# Editing a minibinder against a bacterial PglD N-terminal domain-containing protein

Target sequence: MRKKLIIFPFGGNGREAAAQITSSAALKEEWELVGFVDDDPAARGKEACGVTVLGNTNILKEYPEAKILAVPGNPGNYLKRRDVIEGLDLKKDRFARVLAPSAVISPDAKIGYNTLLLANVVVGCGATIGNHCIILPNTTLGHDSVIEDYCCIGANVAVSGYVTIRSGCYIGSGSAIRERVTIRERALVGIGSNVISDIEKEVIVAGNPAKLLRH

Starting binder sequence: SIIYVEENVDFDKGETAVIYFEDEDGFSLAVIDKDGILKLFSASKDEFYEKILDKDGNILYSADFS

The predicted pose of the binder on its target:
Amino acid sequence: MRKKLIIFPFGGNGREAAAQITSSAALKEEWELVGFVDDDPAARGKEACGVTVLGNTNILKEYPEAKILAVPGNPGNYLKRRDVIEGLDLKKDRFARVLAPSAVISPDAKIGYNTLLLANVVVGCGATIGNHCIILPNTTLGHDSVIEDYCCIGANVAVSGYVTIRSGCYIGSGSAIRERVTIRERALVGIGSNVISDIEKEVIVAGNPAKLLRH
Amino acid sequence: SIIYVEENVDFDKGETAVIYFEDEDGFSLAVIDKDGILKLFSASKDEFYEKILDKDGNILYSADFS
């Protein structure tokens, strides 16, 4: 029997996940997409991919057998992702893990719960991806790389081998990260950046080479 | 307010010019390379996006996170 899935919230990440599921025979075999939930009243009644916003997050208790994919986050609120997800008050076994069928995942890679990998993501040998991560299409995670919990990784990012991206980071689409770099907690790497040295926690960097823009 | 404007960029070495803007509503940035490719990143109150434009303004990549 297919597992029931509810997506939170109704936004770009959630709609992309729904599109992946409803356009893929393999994911349709695994998941029955029930709908979205969203705490913004303006989302009420909206629909995507043949399903609607069912209500706010309070209704999740009415679907105890459904798994939840909680994928909040954007460049402006990525720092709030942990609090928003933890505010759902869900045990870890309530969360889904959704991996696009076109992703190429090394057999020894480890991928946490409530993590979304979109199309054509490559996860190298020995790589680890934590919980509550979002990785957009065409991103490559090099061998032995570590992506900690709550990270948002953009599209077409090249993460080299032995890179560590600590918790709560946002990596802008089109960025490249040099081998063995550590990007510390809650840092933001802007679109299309070339990161060639370690990045301190809670800073904003961008450019080629990436430079500190804000502490 | 403009907080950072990259000066003395060596485009021949592949460096990029960066403009970083921040106000009470959030931040945005622009990165410009030697070919005029413009990479835009917005995390401002009602505008959350990434875009890449060519020198003529054609969209090469766009992601809207609203």
């Amino acid at each position: 029997m297919r597992k029931k899935l509810i997506i939170f919230p109704f936004g770009g990440n959630g709609r992309e996940a729904a599109a992946q599921i409803t356009s893929s025979a393999a994911l349709k075999e695994e998941w029955e997409l029930v709908g979205f939930v969203d705490d913004d009243p303006a989302a009420r009644g909206k629909e995507a991919c043949g399903v609607t916003v069912l209500g706010n997050t309070n209704i999740l208790k009415e679907y105890p057998e459904a798994k939840i994919l909680a994928v909040p986050g954007n460049p402006g609120n990525y720092l709030k992702r942990r609090d928003v997800i933890e505010g759902l008050d869900l045990k870890k076994d309530r969360f889904a893990r959704v991996l696009a069928p076109s992703a190429v995942i090394s057999p020894d890679a480890k991928i946490g719960y409530n993590t979304l990998l979109l199309a054509n993501v490559v996860v190298g040998c020995g790589a680890t991806i934590g919980n509550h991560c979002i990785i957009l299409p065409n991103t490559t995670l090099g061998h032995d790389s570590v992506i900690e919990d709550y990270c948002c990784i953009g599209a077409n990012v090249a993460v080299s081998g032995y890179v560590t991206i600590r918790s709560g980071c946002y990596i802008g689409s089109g960025s490249a990260i040099r081998e063995r770099v550590t990007i510390r907690e809650r840092a933001l790497v802007g679109i299309g950046s070339n990161v060639i040295s370690d990045i301190e926690k809670e800073v904003i960097v961008a450019g080629n080479p990436a430079k500190l823009l804000r502490h | 307010s403009i907080i950072y404007v990259e000066e003395n960029v060596d485009f021949d070495k592949g460096e990029t010019a960066v403009i970083y803007f921040e106000d009470e509503d959030g931040f945005s940035l622009a990165v410009i390379d030697k070919d005029g490719i413009l990479k835009l990143f917005s995390a401002s109150k009602d505008e959350f996006y990434e875009k890449i434009l060519d020198k003529d303004g054609n969209i090469l990549y766009s992601a809207d996170f609203s």

All structures and outcomes here are model predictions, untested by experiment.

## K51Q

K51Q ranked lower than the starting design, which remained the incumbent. The strand 5 lysine had only grazed the target's I191, yet with glutamine the model could not place the binder reliably. So slight a contact does not explain the loss.

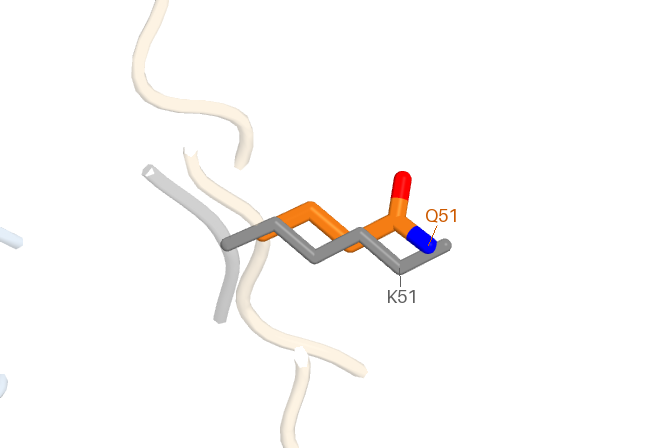
K51Q, with the old side chain gray and the new one orange; target residues, blue in close-ups, are too distant to appear. The close-ups each come from a single predicted structure, whose polar contacts are dashed; the description keeps to bonds found in a majority of the models.

## F41M

F41M brought a large predicted gain and became the incumbent. On strand 4, methionine kept the phenylalanine's target partners: P75, Y170, L188, G190 and I191. Elsewhere, binder V18, F27 and L29 gained contacts with target A206, P75 and G190, respectively. A flexible side chain may fit this largely nonpolar patch better than a rigid ring, letting neighbouring strands settle closer.

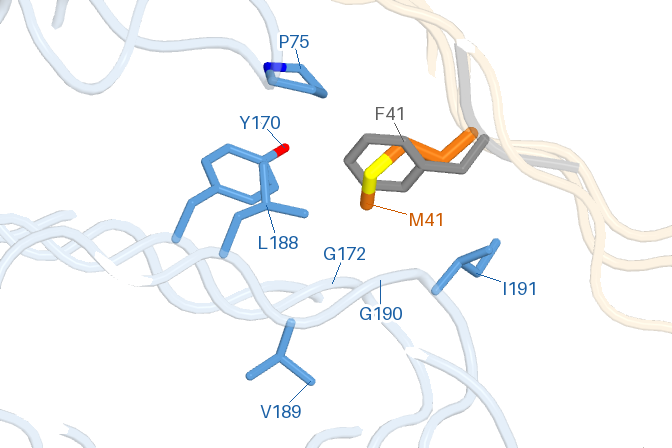
F41M among target residues including P75, Y170, L188 and I191.

## L29A

L29A ranked far below the incumbent. The strand 3 leucine had rested against target G190 and A206, and alanine left no dependable binding arrangement. Because those target residues are so small, the binder probably has to supply the bulk that fills the space.

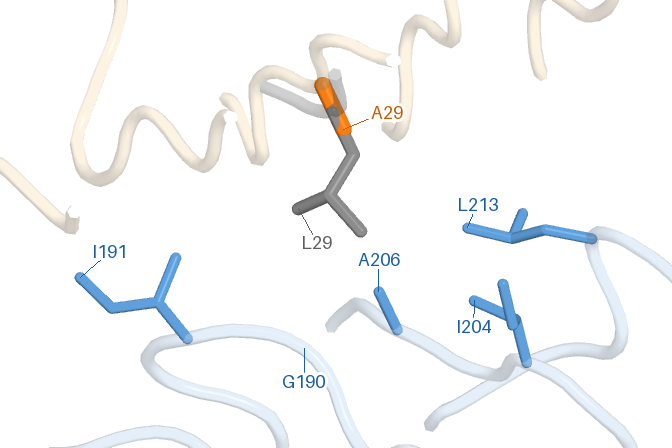
L29A overlaid on the incumbent's pose, near target G190 and A206.

## I52L+F65V

By the model, I52L+F65V was far less likely to bind. Binder I52, on strand 5, had touched target I191, while loop residue F65 had covered target N74, P75 and L136. The variant's placement was uncertain. Valine offers less surface than phenylalanine, and leucine branches differently from isoleucine, but neither edit can be blamed alone.

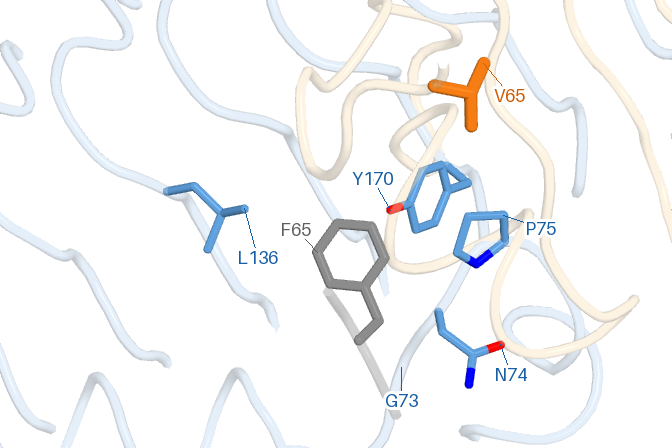
F65V overlaid on the incumbent's pose, near target N74, P75 and L136.

## L29W

L29W produced a large predicted loss. The leucine's fit against target G190 and A206 gave way to an unreliable model of the complex. Together with L29A, this suggests a size window: alanine may leave a gap, whereas tryptophan may hold the surfaces apart.

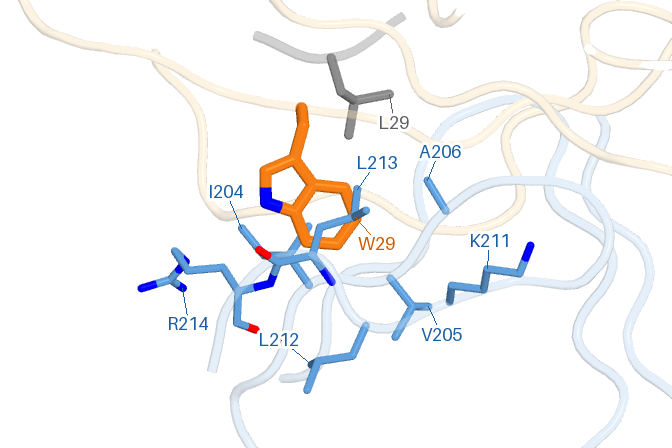
L29W overlaid on the incumbent's pose, near target I204, A206 and L213.

## A43W

A43W ranked much lower. The strand 4 alanine had sat against target P75, whereas tryptophan met N74 and G76 instead. Binder M41 lost its packing with target Y170 and L188, as did binder E50 with target S173. The large ring probably levered these neighbours away.

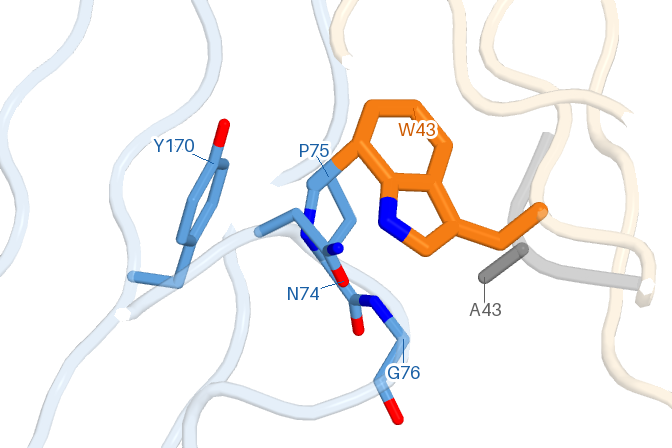
A43W beside target N74, P75, G76 and Y170.

## K39R+A43I

The strand 4 pair K39R+A43I ranked worse than the incumbent. Arginine kept the lysine's contact with target I191, and isoleucine reached target G76 as well as P75. However, binder M41 and E50 again lost packing against target L188 and S173, respectively. The resemblance to A43W points to crowding at position 43, although K39R may have contributed.

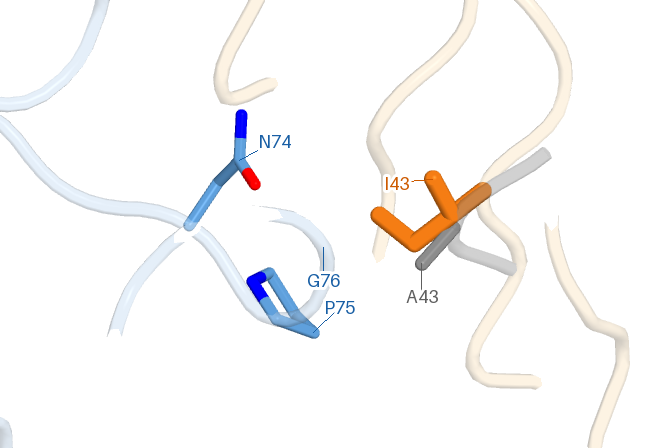
A43I beside target N74, P75 and G76.

## F27E+E50G

A large predicted loss followed F27E+E50G, and the binder found no convincing position. Its F27, on strand 3, had lain against target P75, L188 and I204, and its E50, on strand 5, had hydrogen-bonded to target S173. Putting a charge on a greasy patch could be costly, as could removing those bonds, and this variant did not separate the effects.

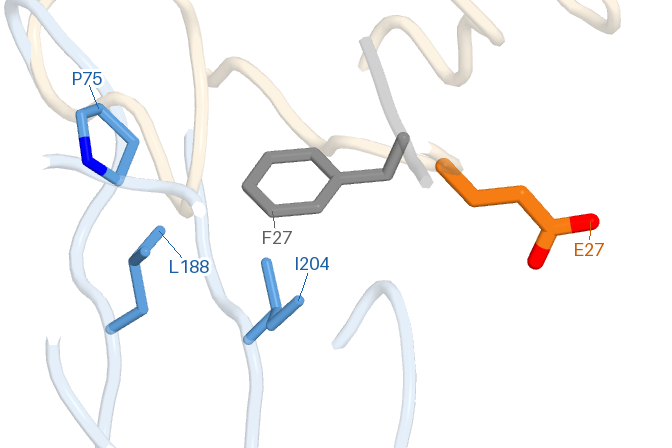
F27E overlaid on the incumbent's pose, near target P75, L188 and I204.

## E50S

E50S ranked far worse. Glutamate had hydrogen-bonded to both the backbone and side chain of target S173 while leaning on I191; with serine, the docking became uncertain. Serine can also form hydrogen bonds, but it probably lacked the reach to replace the carboxylate.

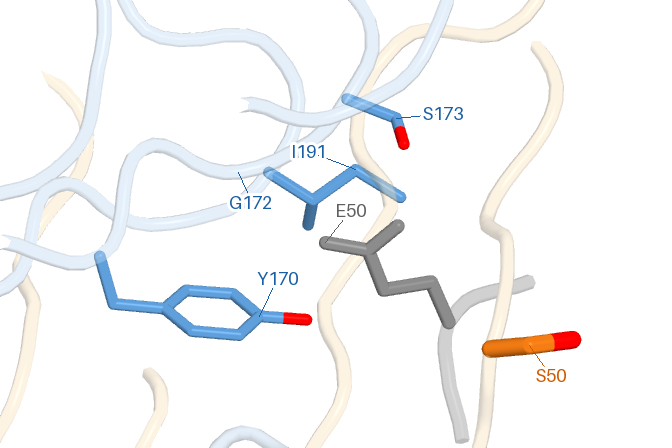
E50S overlaid on the incumbent's pose, near target Y170, S173 and I191.

## M41Y

The model judged M41Y much less likely to bind. Methionine had nestled among target P75, Y170, L188, G190 and I191, whereas tyrosine yielded no trustworthy complex. Both aromatic residues thus trailed methionine here, plausibly because rings fit poorly. Burying tyrosine's hydroxyl may have added a penalty.

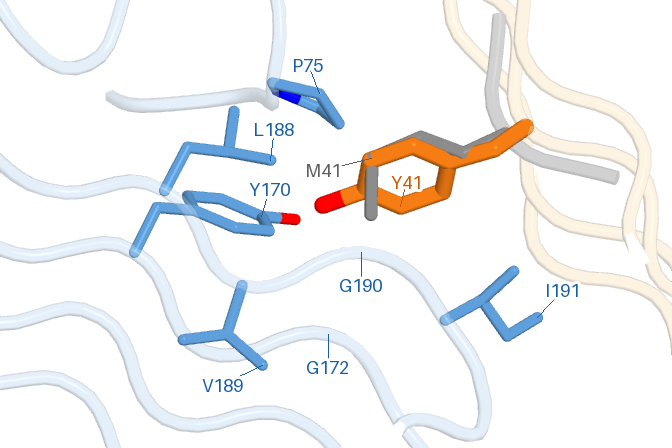
M41Y among target residues including P75, Y170, L188 and I191.

## E15S

E15S fell far below the incumbent in rank. This loop glutamate had only brushed target N208 and P209, yet serine left the binder's position in doubt. The direct contacts do not account for a loss that large.

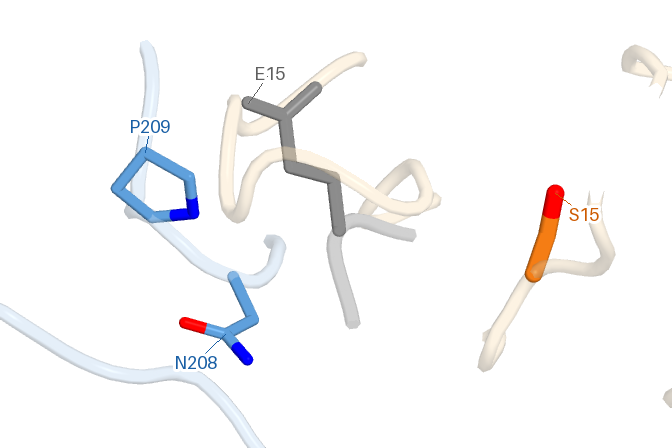
E15S overlaid on the incumbent's pose, near target N208 and P209.

## E15V

E15V also gave a large predicted loss. Valine touched target N208, which glutamate had only skimmed, and binder Y61 gained contact with target A155. However, binder G14 and T16 lost their hydrogen bonds to target N208. Since serine fared badly too, glutamate may support the loop shape that lets its neighbours bond.

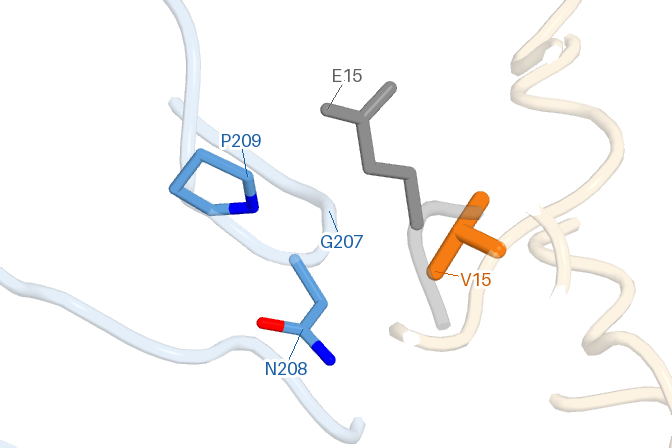
E15V beside target G207, N208 and P209.

## A63Y

A63Y ranked higher and joined F41M in the incumbent. The strand 6 alanine had made no consistent target contact, but tyrosine hydrogen-bonded to target N13 and pressed against E16 and L136. Binder F65 and S66 gained backbone-to-backbone hydrogen bonds with target G12, and binder Y61 reached target A155. A ring tipped with a hydroxyl seems suited to this mixed polar and nonpolar surface, and may have steadied the binder's tail.

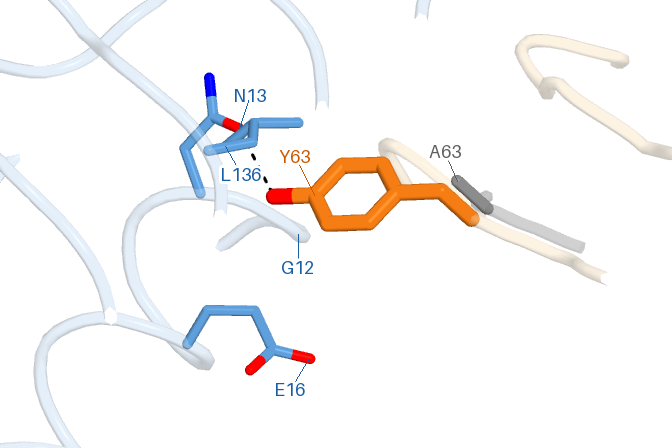
A63Y beside target G12, N13, E16 and L136.

## S66N

S66N ranked about level with the incumbent and was not kept. Serine and asparagine at the binder's terminus made the same backbone hydrogen bonds to target G12 and R15, which probably explains why the side chain mattered little. A new contact between binder K39 and target G192 brought no evident advantage.

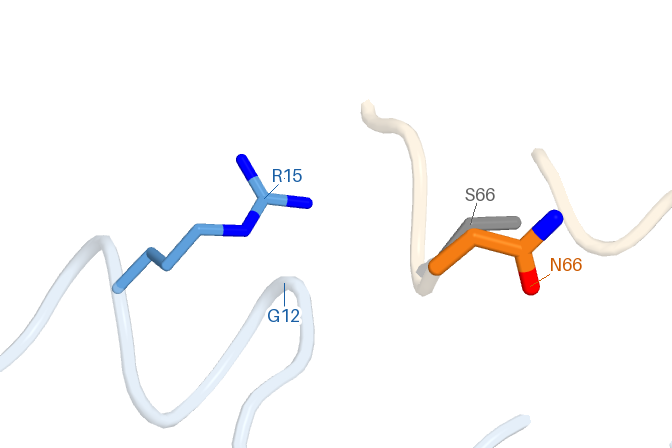
S66N beside target G12 and R15.

## T16N+F48S

T16N+F48S ranked far lower, with no well-defined complex. Binder T16 had hydrogen-bonded from its loop to the backbone of target N208, and binder F48, on strand 5, had covered target N74 and G76. Altered loop geometry, lost aromatic packing or both could be responsible.

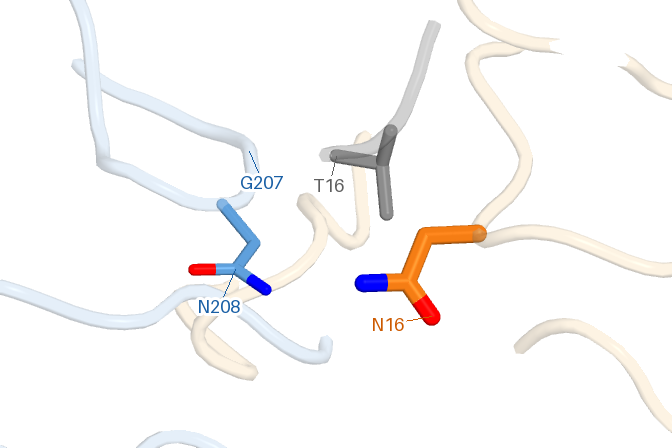
T16N overlaid on the incumbent's pose, near target G207 and N208.

## L40Y

With L40Y, the model rated binding far less likely. The strand 4 leucine had scarcely reached target I191, yet the variant could not be placed with confidence. Lost target contact is a poor explanation; the larger ring may instead have disturbed the binder's own packing or crowded the interface.

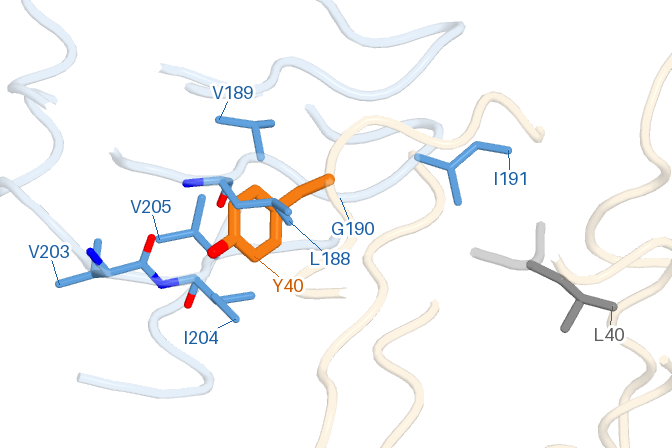
L40Y overlaid on the incumbent's pose, near target V189, I191 and V205.

## E6I+L40V

E6I+L40V ranked better and became the incumbent. On strand 1, isoleucine kept the packing against target K211 but gave up glutamate's salt bridge. Valine at binder position 40 stayed in marginal contact with target I191, while binder I52 lost its contact there. Exposed salt bridges often contribute little, and both new residues favour β-strands, so a steadier binder sheet is one possible reason. The contacts do not explain the gain, and neither edit was tried alone.

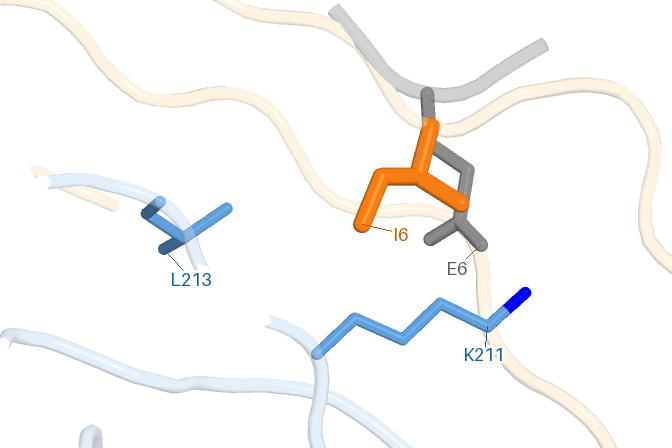
E6I beside target K211 and L213.

## The resulting design

The best design overall carried E6I+L40V+F41M+A63Y and ranked far above the start, with a confidently predicted interface.

Final binder sequence: SIIYVIENVDFDKGETAVIYFEDEDGFSLAVIDKDGILKVMSASKDEFYEKILDKDGNILYSYDFS

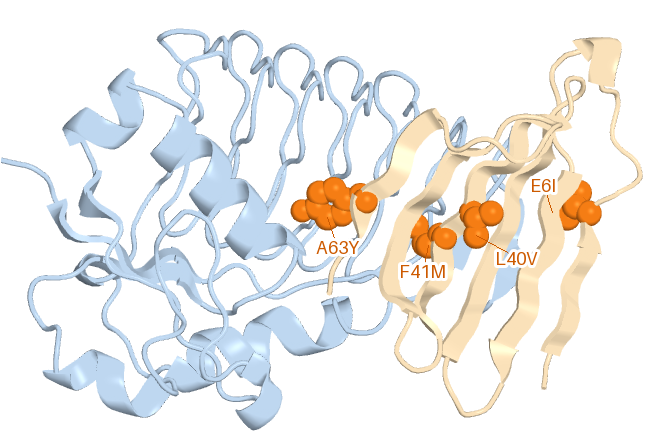
The final complex, with the target pale blue, the binder pale orange and side chains that differ from the start as orange spheres.

## What this target wants from a binder

The predictions favoured closely fitted nonpolar side chains at the centre: flexible methionine at binder position 41 against target P75, Y170, L188, G190 and I191, medium-sized leucine at 29 against target G190 and A206, and small alanine at 43 against target P75. Binder F27, F48 and F65 added aromatic packing around target N74 and P75, although each was changed only alongside another edit.

Around that centre, the model preferred glutamate at binder position 50 bonding to target S173, tyrosine at 63 reaching target N13, and an intact binder G14–E15–T16 loop holding target N208. Binder Y4, V18 and Y20 lay against target L213, and binder E22 paired with target R214, but these were never varied. The salt bridge to target K211 appeared dispensable, and binder position 66 accepted serine or asparagine.

The predictions argued against aromatic rings at binder position 41, tyrosine at 40, extra bulk at 43, much smaller or larger residues at 29, and shortening E50. They also favoured keeping binder E15 and K51, showing that a residue with little direct target contact is not necessarily free to change.